Reading side-chain swaps in a minibinder for a Cytophagales peptidase A2 protein

The target, a peptidase A2 domain-containing protein from Cytophagales, possibly a single domain of it: MAQKESVIVPMHSIHPKPIVKATLNGKTAYFLLDTGSDINIVNSLGAGEYDFALHKVNYSNRGSIATVNGIERDFSHAYNIHMMIGGKPIHCGFVSMDISSIIKSIRKKTGISIAGIIGSDTMKSYHFIIDYENEVIAMKLEK

The starting binder, 74 residues long: MDKIDISIKFYEDDPNKIAVPALAEGKGKKQRFLLNVNIKTMKILDVDPYGIVSLELTDKDKKRILELVKKKLQ

The two are predicted to dock like this:
């Protein structure tokens, strides 16, 4: 079992949902924390910028696996993603889809262009605490 | 800096380390910082500004923050 340690990072925006600074494959990337999403989502149009790969998933017989804000979408699995928060690795999977409209909406409100969304499954696994009082996110990440 | 307010958050797994969210005001501007401090040595381990940086902490400001930490830990 991997050893975990406590990490505390700033909330980079205080809007309805917090935004945290991360890296994807060594490049700075901002992520929205969204308890309304079970899964993590990375913008499919960011694959070139962040150097990750896409594998299209055909779920036509089973329907979509997840929604973002109640909207079902075509999706891919994203591979070759190495994510860090607070300088520590976070091992999680990503679904990739075009979330450009969400990115534009958040940029208008916050000035931040997010690369994706961290969902509740990952937040639960790493014991996220959303601390609006101190404007920080606490978590337990792998060494 | 005209004003510095701090909070203290303890790390569960390190009794000698605290996170110190700070709000600094000066030159008509506000800037938030997150500091990590070793309370056994009273050394600042790192400083992470929130968002776009508009103010910087001087060595005197950092000493003020450490004094505020000492006061809050009493």
């Amino acid at each position: 079992m991997a050893q975990k340690e406590s990490v505390i990072v700033p909330m980079h925006s205080i809007h309805p949902k917090p935004i945290v600074k991360a890296t994807l494959n060594g490049k700075t990337a901002y992520f929205l924390l969204d308890t309304g999403s079970d899964i993590n989502i990375v913008n499919s149009l960011g694959a070139g910028e962040y150097d990750f790969a896409l594998h299209k998933v055909n779920y036509s017989n089973r329907g979509s696996i997840a929604t973002v804000n109640g909207i079902e979408r075509d999706f891919s699995h994203a591979y070759n993603i190495h994510m860090m928060i607070g300088g520590k690795p976070i091992h999680c999977g990503f679904v990739s889809m075009d979330i450009s409209s969400i990115i534009k909406s958040i940029r208008k409100k916050t000035g931040i262009s997010i690369a994706g969304i961290i969902g509740s499954d990952t937040m639960k696994s790493y014991h996220f605490i959303i601390d609006y009082e101190n404007e920080v996110i606490a978590m337990k990440l792998e060494k | 800096m005209d004003k510095i307010d701090i909070s203290i958050k303890f790390y569960e797994d390190d009794p000698n380390k605290i996170a110190v969210p700070a709000l600094a005001e000066g030159k008509g501007k506000k800037q938030r910082f997150l500091l990590n401090v070793n309370i056994k040595t009273m050394k600042i381990l790192d400083v992470d500004p929130y968002g776009i940086v508009s103010l910087e902490l001087t060595d005197k400001d950092k000493k003020r923050i450490l004094e505020l930490v000492k006061k809050k830990l009493q």

The site centres on a largely nonpolar patch formed by target Ile8, Val9, Pro10 and Val136, bordered by the polar Ser6, Asp131, Asn134, Glu135 and Lys140. The binder meets it with four strands and nearby loops. All structures and binding effects here are computed, so experiments might tell a different story. Each design alters the working design, meaning the best so far, and is compared with it. Swaps always name binder residues.

1. Problem: What does p.Ser7Glu/p.Tyr50Lys do in two binder loops? Solution: Predicted affinity falls, and no reliable pose emerges. Ser7 originally hydrogen-bonds to target Asn134, while Tyr50 rests against target Pro10 and Glu135 and bonds to the latter's backbone. Long charged side chains may suit these places poorly, but their effects cannot be separated.

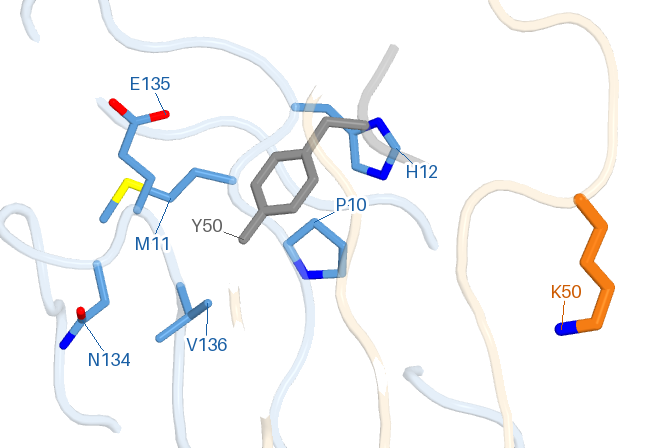
The p.Tyr50Lys swap, overlaid on the earlier pose near target Pro10 and Glu135, with the old side chain gray, the new one orange and target residues blue. Dashes in these pictures mark polar contacts in a single prediction; the text goes by what most predictions agree on, which may be fewer bonds.

2. Problem: How does p.Lys9Tyr/p.Pro21Leu/p.Arg32Asn fare across three strands? Solution: The modelled interface deteriorates sharply, leaving the binder's placement uncertain. Lys9 and Arg32 form salt bridges with target Asp131 and Glu135, respectively, and Pro21 lies against target Asn134. Removing both positive charges from this acidic border is a plausible cause.

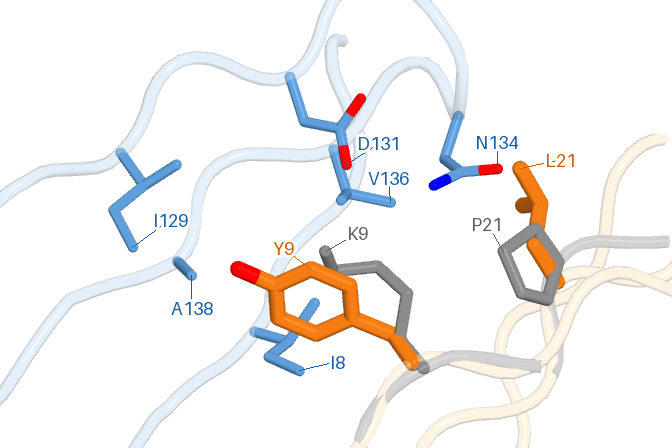
The p.Lys9Tyr/p.Pro21Leu swaps near target Ile8, Asp131, Asn134 and Val136.

3. Problem: What follows from p.Lys9Ala/p.Pro49Leu? Solution: The binder is predicted to bind more weakly, with no dependable pose. Besides its salt bridge, Lys9 covers target Ile8, Asn134 and Val136, a reach that alanine lacks. Pro49 only grazes target His12, though replacing a rigid proline could also disturb the end of strand 5.

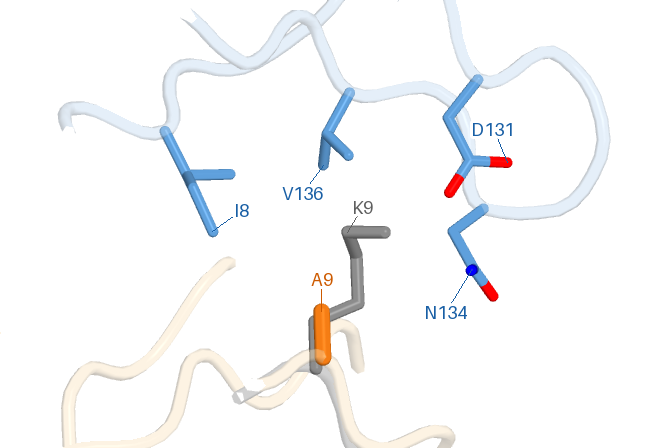
The p.Lys9Ala swap beside target Ile8, Asp131, Asn134 and Val136.

4. Problem: Does the extra methylene of p.Asp48Glu matter in strand 5? Solution: Predicted affinity rises, and this becomes the working design. Both residues lean on target Pro10. Elsewhere, Asp13 loses a hydrogen bond to target Ser6, and Leu34 loses contact with target Val136. The longer side chain may fit the proline ring better, but the contacts do not explain the gain.

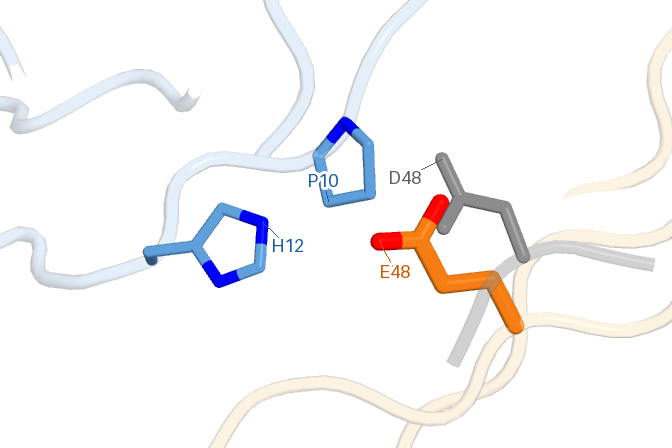
The p.Asp48Glu swap beside target Pro10 and His12.

5. Problem: What happens when p.Tyr50Gly removes a loop side chain? Solution: Predicted affinity holds about steady, so the working design keeps Tyr50. The tyrosine lies against target Pro10 and Glu135 and, at this stage, bonds to the backbone of target Asn134. Glycine merely brushes target Pro10 and Met11, while Pro21 gains contact with target Val136 and Arg32 with target Asn134. The ring appears dispensable.

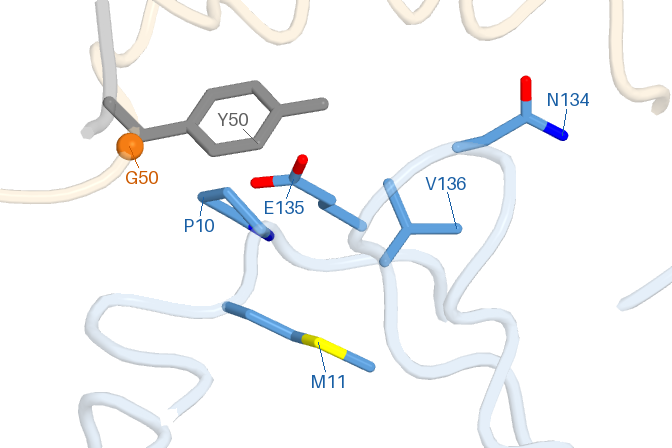
The p.Tyr50Gly swap near target Pro10, Met11, Asn134 and Glu135.

6. Problem: How does p.Ser7Lys/p.Glu48Tyr/p.Tyr50Leu compare? Solution: It comes out behind in the prediction, and the pose shifts. Lys7 replaces serine's bond to target Asn134 with packing there, a salt bridge to target Glu135 and a bond to the target Glu133 backbone. Leu50 meets target Pro10 and His12, but Tyr48 finds no lasting partner and Leu34 leaves target Ile8. New polar contacts apparently fail to offset the lost packing.

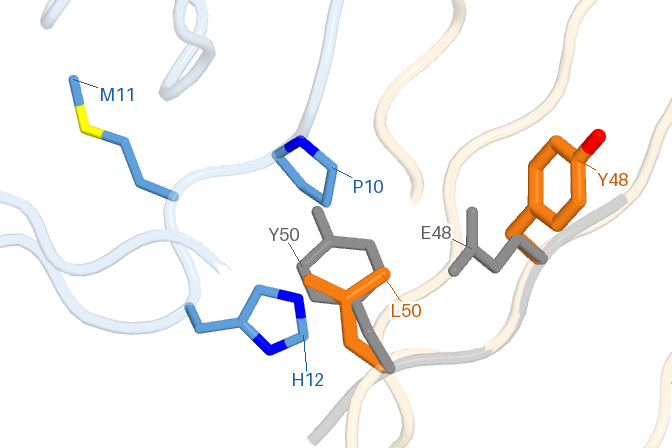
The p.Tyr50Leu/p.Glu48Tyr swaps near target Pro10, Met11 and His12, with the old binder overlaid on the new pose.

7. Problem: What is the effect of p.Leu34Asp in strand 4? Solution: This swap is expected to reduce affinity greatly, and no trustworthy pose remains. Leu34 sits on target Ile8, Val9 and Pro10. Aspartate offers less nonpolar surface and would be costly to strip of water there. Because the swap is made alone, it is strong evidence for a hydrophobic anchor at 34.

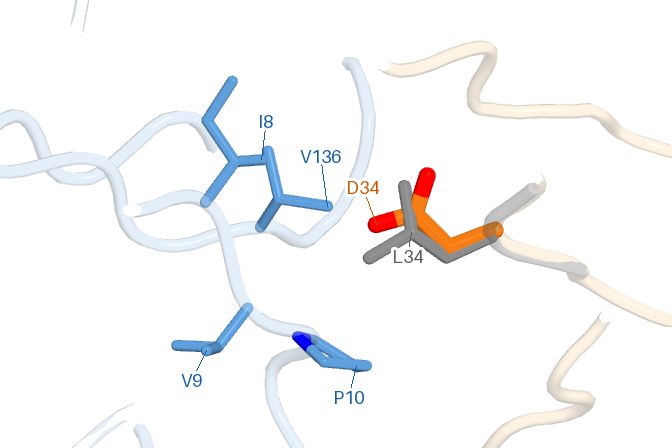
The p.Leu34Asp swap, overlaid on the earlier pose by target Ile8, Val9, Pro10 and Val136.

8. Problem: Where does p.Phe10Ile/p.Glu48Ala leave the binder? Solution: The modelled interface deteriorates. Neither residue at 10 holds a steady target contact, and Ala48 still meets target Pro10, yet the pose moves. Tyr11 gains target Ile129, Asp131 and Ala138, while Ser7 loses its bond to target Asn134 and Lys9 parts from target Ile8 and Asp131. Either swap could drive the move.

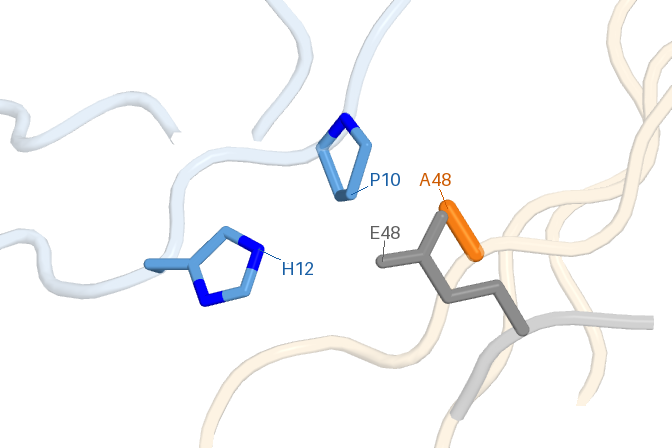
The p.Glu48Ala swap beside target Pro10 and His12.

9. Problem: What comes of p.Lys9Tyr/p.Arg32Lys/p.Glu48Tyr? Solution: Predicted affinity falls steeply. Tyr9 keeps target Ile8 and Val136 but cannot form the salt bridge to target Asp131. Lys32 retains the charge pairing with target Glu135 without arginine's packing, and Tyr48 stays on target Pro10. Ser7, Pro21 and Tyr50 all lose their hold on target Asn134, suggesting that this edge of the interface loosens.

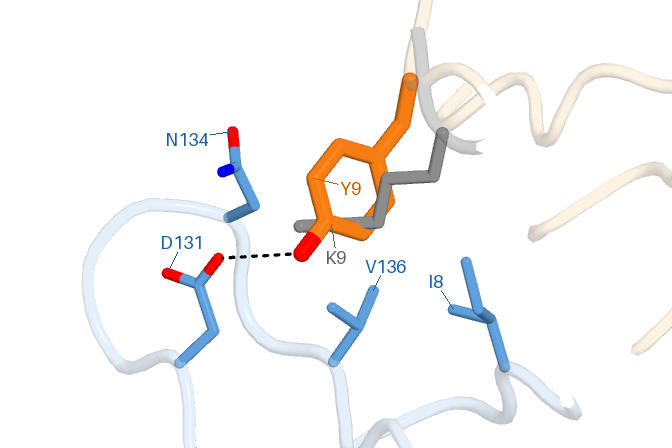
The p.Lys9Tyr swap among target Ile8, Asp131, Asn134 and Val136.

10. Problem: How does the binder respond to p.Phe10Asn/p.Tyr11Trp/p.Glu48Gln? Solution: It is predicted to bind far more weakly, and its position is unresolved. Tyr11 lies on target Ser6 and Ile8, where tryptophan may be too bulky. Asparagine could unsettle strand 2, although Phe10 has no stable target partner, and glutamine removes a charge beside target Pro10. No single cause is isolated.

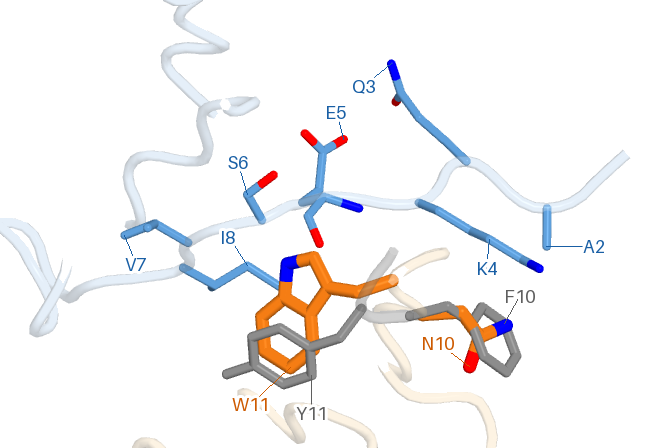
The p.Tyr11Trp/p.Phe10Asn swaps, overlaid on the earlier pose along target Ala2 to Ile8.

11. Problem: What does p.Phe10Lys do by itself? Solution: The prediction is essentially level, and the swap is not kept. Phenylalanine makes no sustained contact, and lysine only skims target Ile8. Neighbouring side chains in a strand point opposite ways, which may explain why 10 tolerates this change while 9 and 11 face the target.

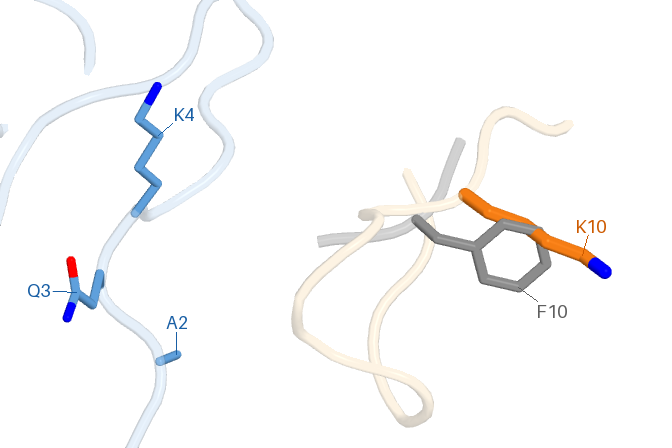
The p.Phe10Lys swap with target Ala2, Gln3 and Lys4.

12. Problem: What results from p.Lys9Leu/p.Ile18Val/p.Ile52Phe? Solution: The modelled interface improves, and all three swaps enter the working design. Leu9 gives up target Val136 and the salt bridge to target Asp131, packing instead on target Ile8 and Asn134. That bridge is therefore not essential, and a branched hydrocarbon may suit Ile8 well. Positions 18 and 52 make no steady target contact before or after, but could contribute indirectly.

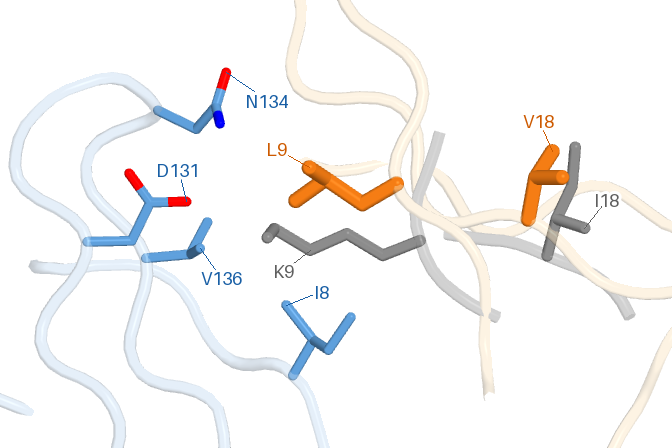
The p.Lys9Leu/p.Ile18Val swaps with target Ile8, Asp131, Asn134 and Val136.

13. Problem: How do the charges of p.Tyr11Lys/p.Glu12Lys/p.Arg32Glu play out? Solution: They are expected to reduce affinity severely, and no credible pose is found. Glu12 pairs with target Lys140 and Arg32 with target Glu135, so both reversals would set like charges together. The ring covering target Ser6 and Ile8 goes too. Any of these changes could contribute.

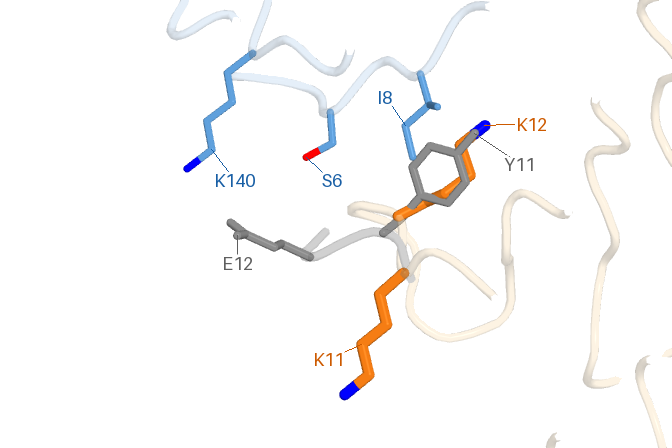
The p.Tyr11Lys/p.Glu12Lys swaps, overlaid on the earlier pose near target Ser6, Ile8 and Lys140.

14. Problem: What about p.Ser7Ala/p.Arg32Phe? Solution: The design comes out far behind in the prediction, without a settled pose. Alanine lacks the hydroxyl that bonds to target Asn134, and phenylalanine cannot replace arginine's salt bridge to target Glu135. This polar border seems to need polar partners, though the swaps are not tested separately.

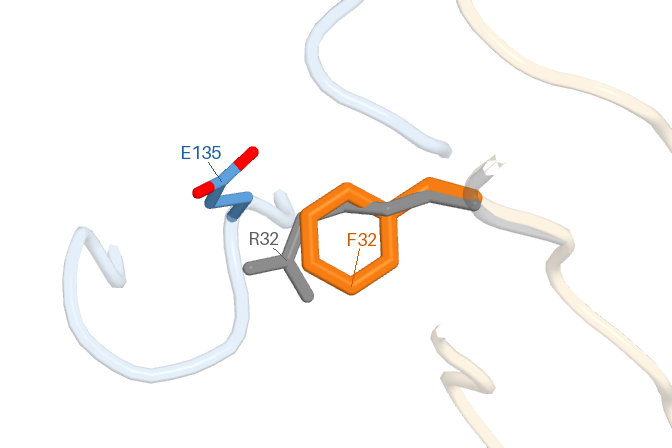
The p.Arg32Phe swap, overlaid on the earlier pose beside target Glu135.

15. Problem: What does p.Asp46Ser/p.Tyr50Gly do in strand 5 and the following loop? Solution: The pair is expected to enhance affinity and joins the working design. Neither residue at 46 engages the target steadily. Gly50 trades tyrosine's packing and hydrogen bond for glancing contact with target Pro10, Met11 and His12. Leu9 leaves target Asn134, while Phe52 now reaches target Ile112, perhaps helped by a more flexible loop. Glycine alone is neutral in design 5, so the gain may depend on Ser46 or on the swaps from design 12.

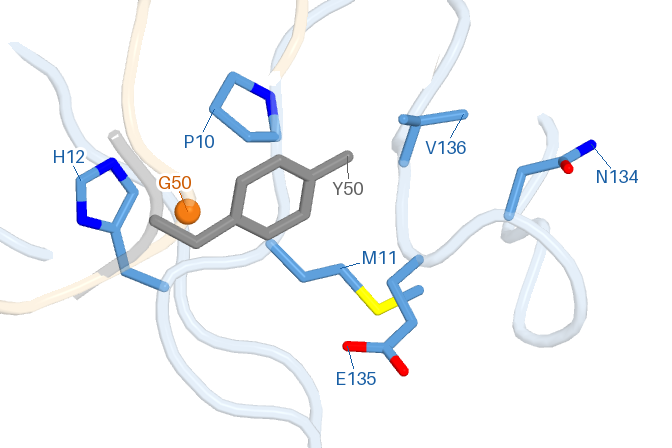
The p.Tyr50Gly swap near target Pro10, Met11, His12 and Glu135.

16. Problem: What is the result of p.Leu9Ser/p.Glu12Arg/p.Leu34Gln? Solution: Predicted affinity falls a long way, and the pose cannot be trusted. Both leucines cover target Ile8, with Leu34 also spanning target Val9, Pro10 and Val136. Polar replacements probably match this patch badly, echoing design 7. Arg12 would also bring a like charge to target Lys140.

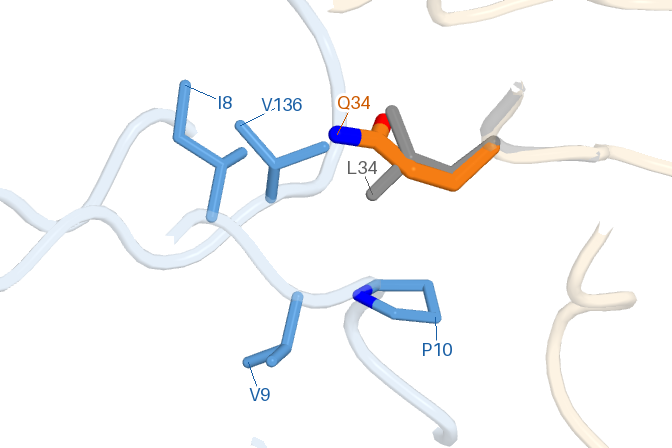
The p.Leu34Gln swap, overlaid on the earlier pose by target Ile8, Val9, Pro10 and Val136.

17. Problem: What happens when p.Asp13Asn/p.Glu48Met removes two acidic groups? Solution: The binder is predicted to bind much more weakly. Asp13 lies against the like-charged target Glu5, whereas Asn13 only brushes target Lys4, Glu5 and Ser6. Met48 stays on target Pro10, and Phe52 gains target Thr110. Easing a repulsion might seem helpful, and these contacts leave the large loss unexplained.

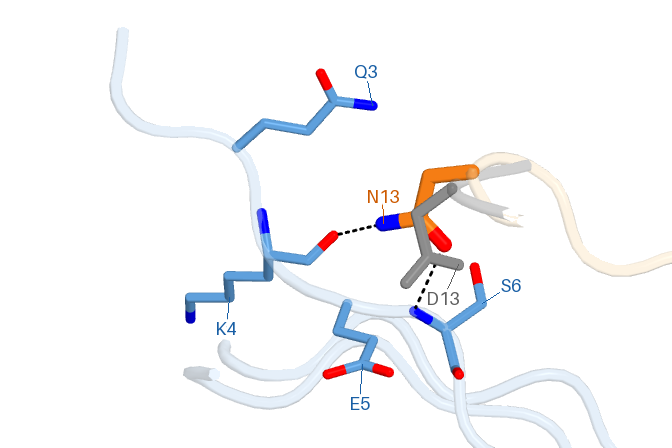
The p.Asp13Asn swap beside target Gln3, Lys4, Glu5 and Ser6.

The best overall is design 15, carrying p.Lys9Leu/p.Ile18Val/p.Asp46Ser/p.Asp48Glu/p.Tyr50Gly/p.Ile52Phe. It comes out far ahead of the start in the prediction, with a confidently modelled interface.

Its sequence is: MDKIDISILFYEDDPNKVAVPALAEGKGKKQRFLLNVNIKTMKILSVEPGGFVSLELTDKDKKRILELVKKKLQ

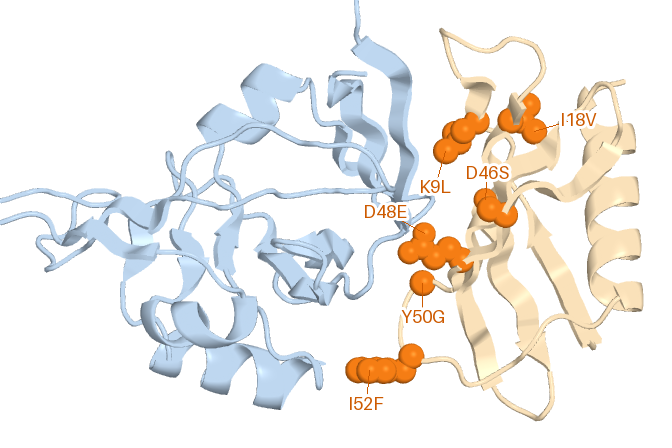
The final complex, with the target pale blue, the binder pale orange and side chains that differ from the start as orange spheres.

The predictions favor a binder that covers the target's nonpolar patch. Leu34, across target Ile8, Val9, Pro10 and Val136, is the clearest anchor. Leu9, Tyr11 and Ala19 add cover on target Ile8, Pro21 meets target Asn134 and Val136, and Phe52 extends the interface to target Gly111 and Ile112. Against target Pro10, glutamate at 48 is preferred to aspartate, and every design replacing it falls behind, though always alongside other swaps.

At the border, the predictions favor a small hydrogen-bonding residue at 7 for target Asn134, an acid at 12 for target Lys140 and arginine at 32 for target Glu135, all inferred from combined swaps. Position 10 tolerates lysine, and 50 needs no side chain. Above all, avoid an acid at 34. Designs with small residues or tyrosine at 9, glutamine at 34, or reversed charges at 12 and 32 are also predicted to fare poorly.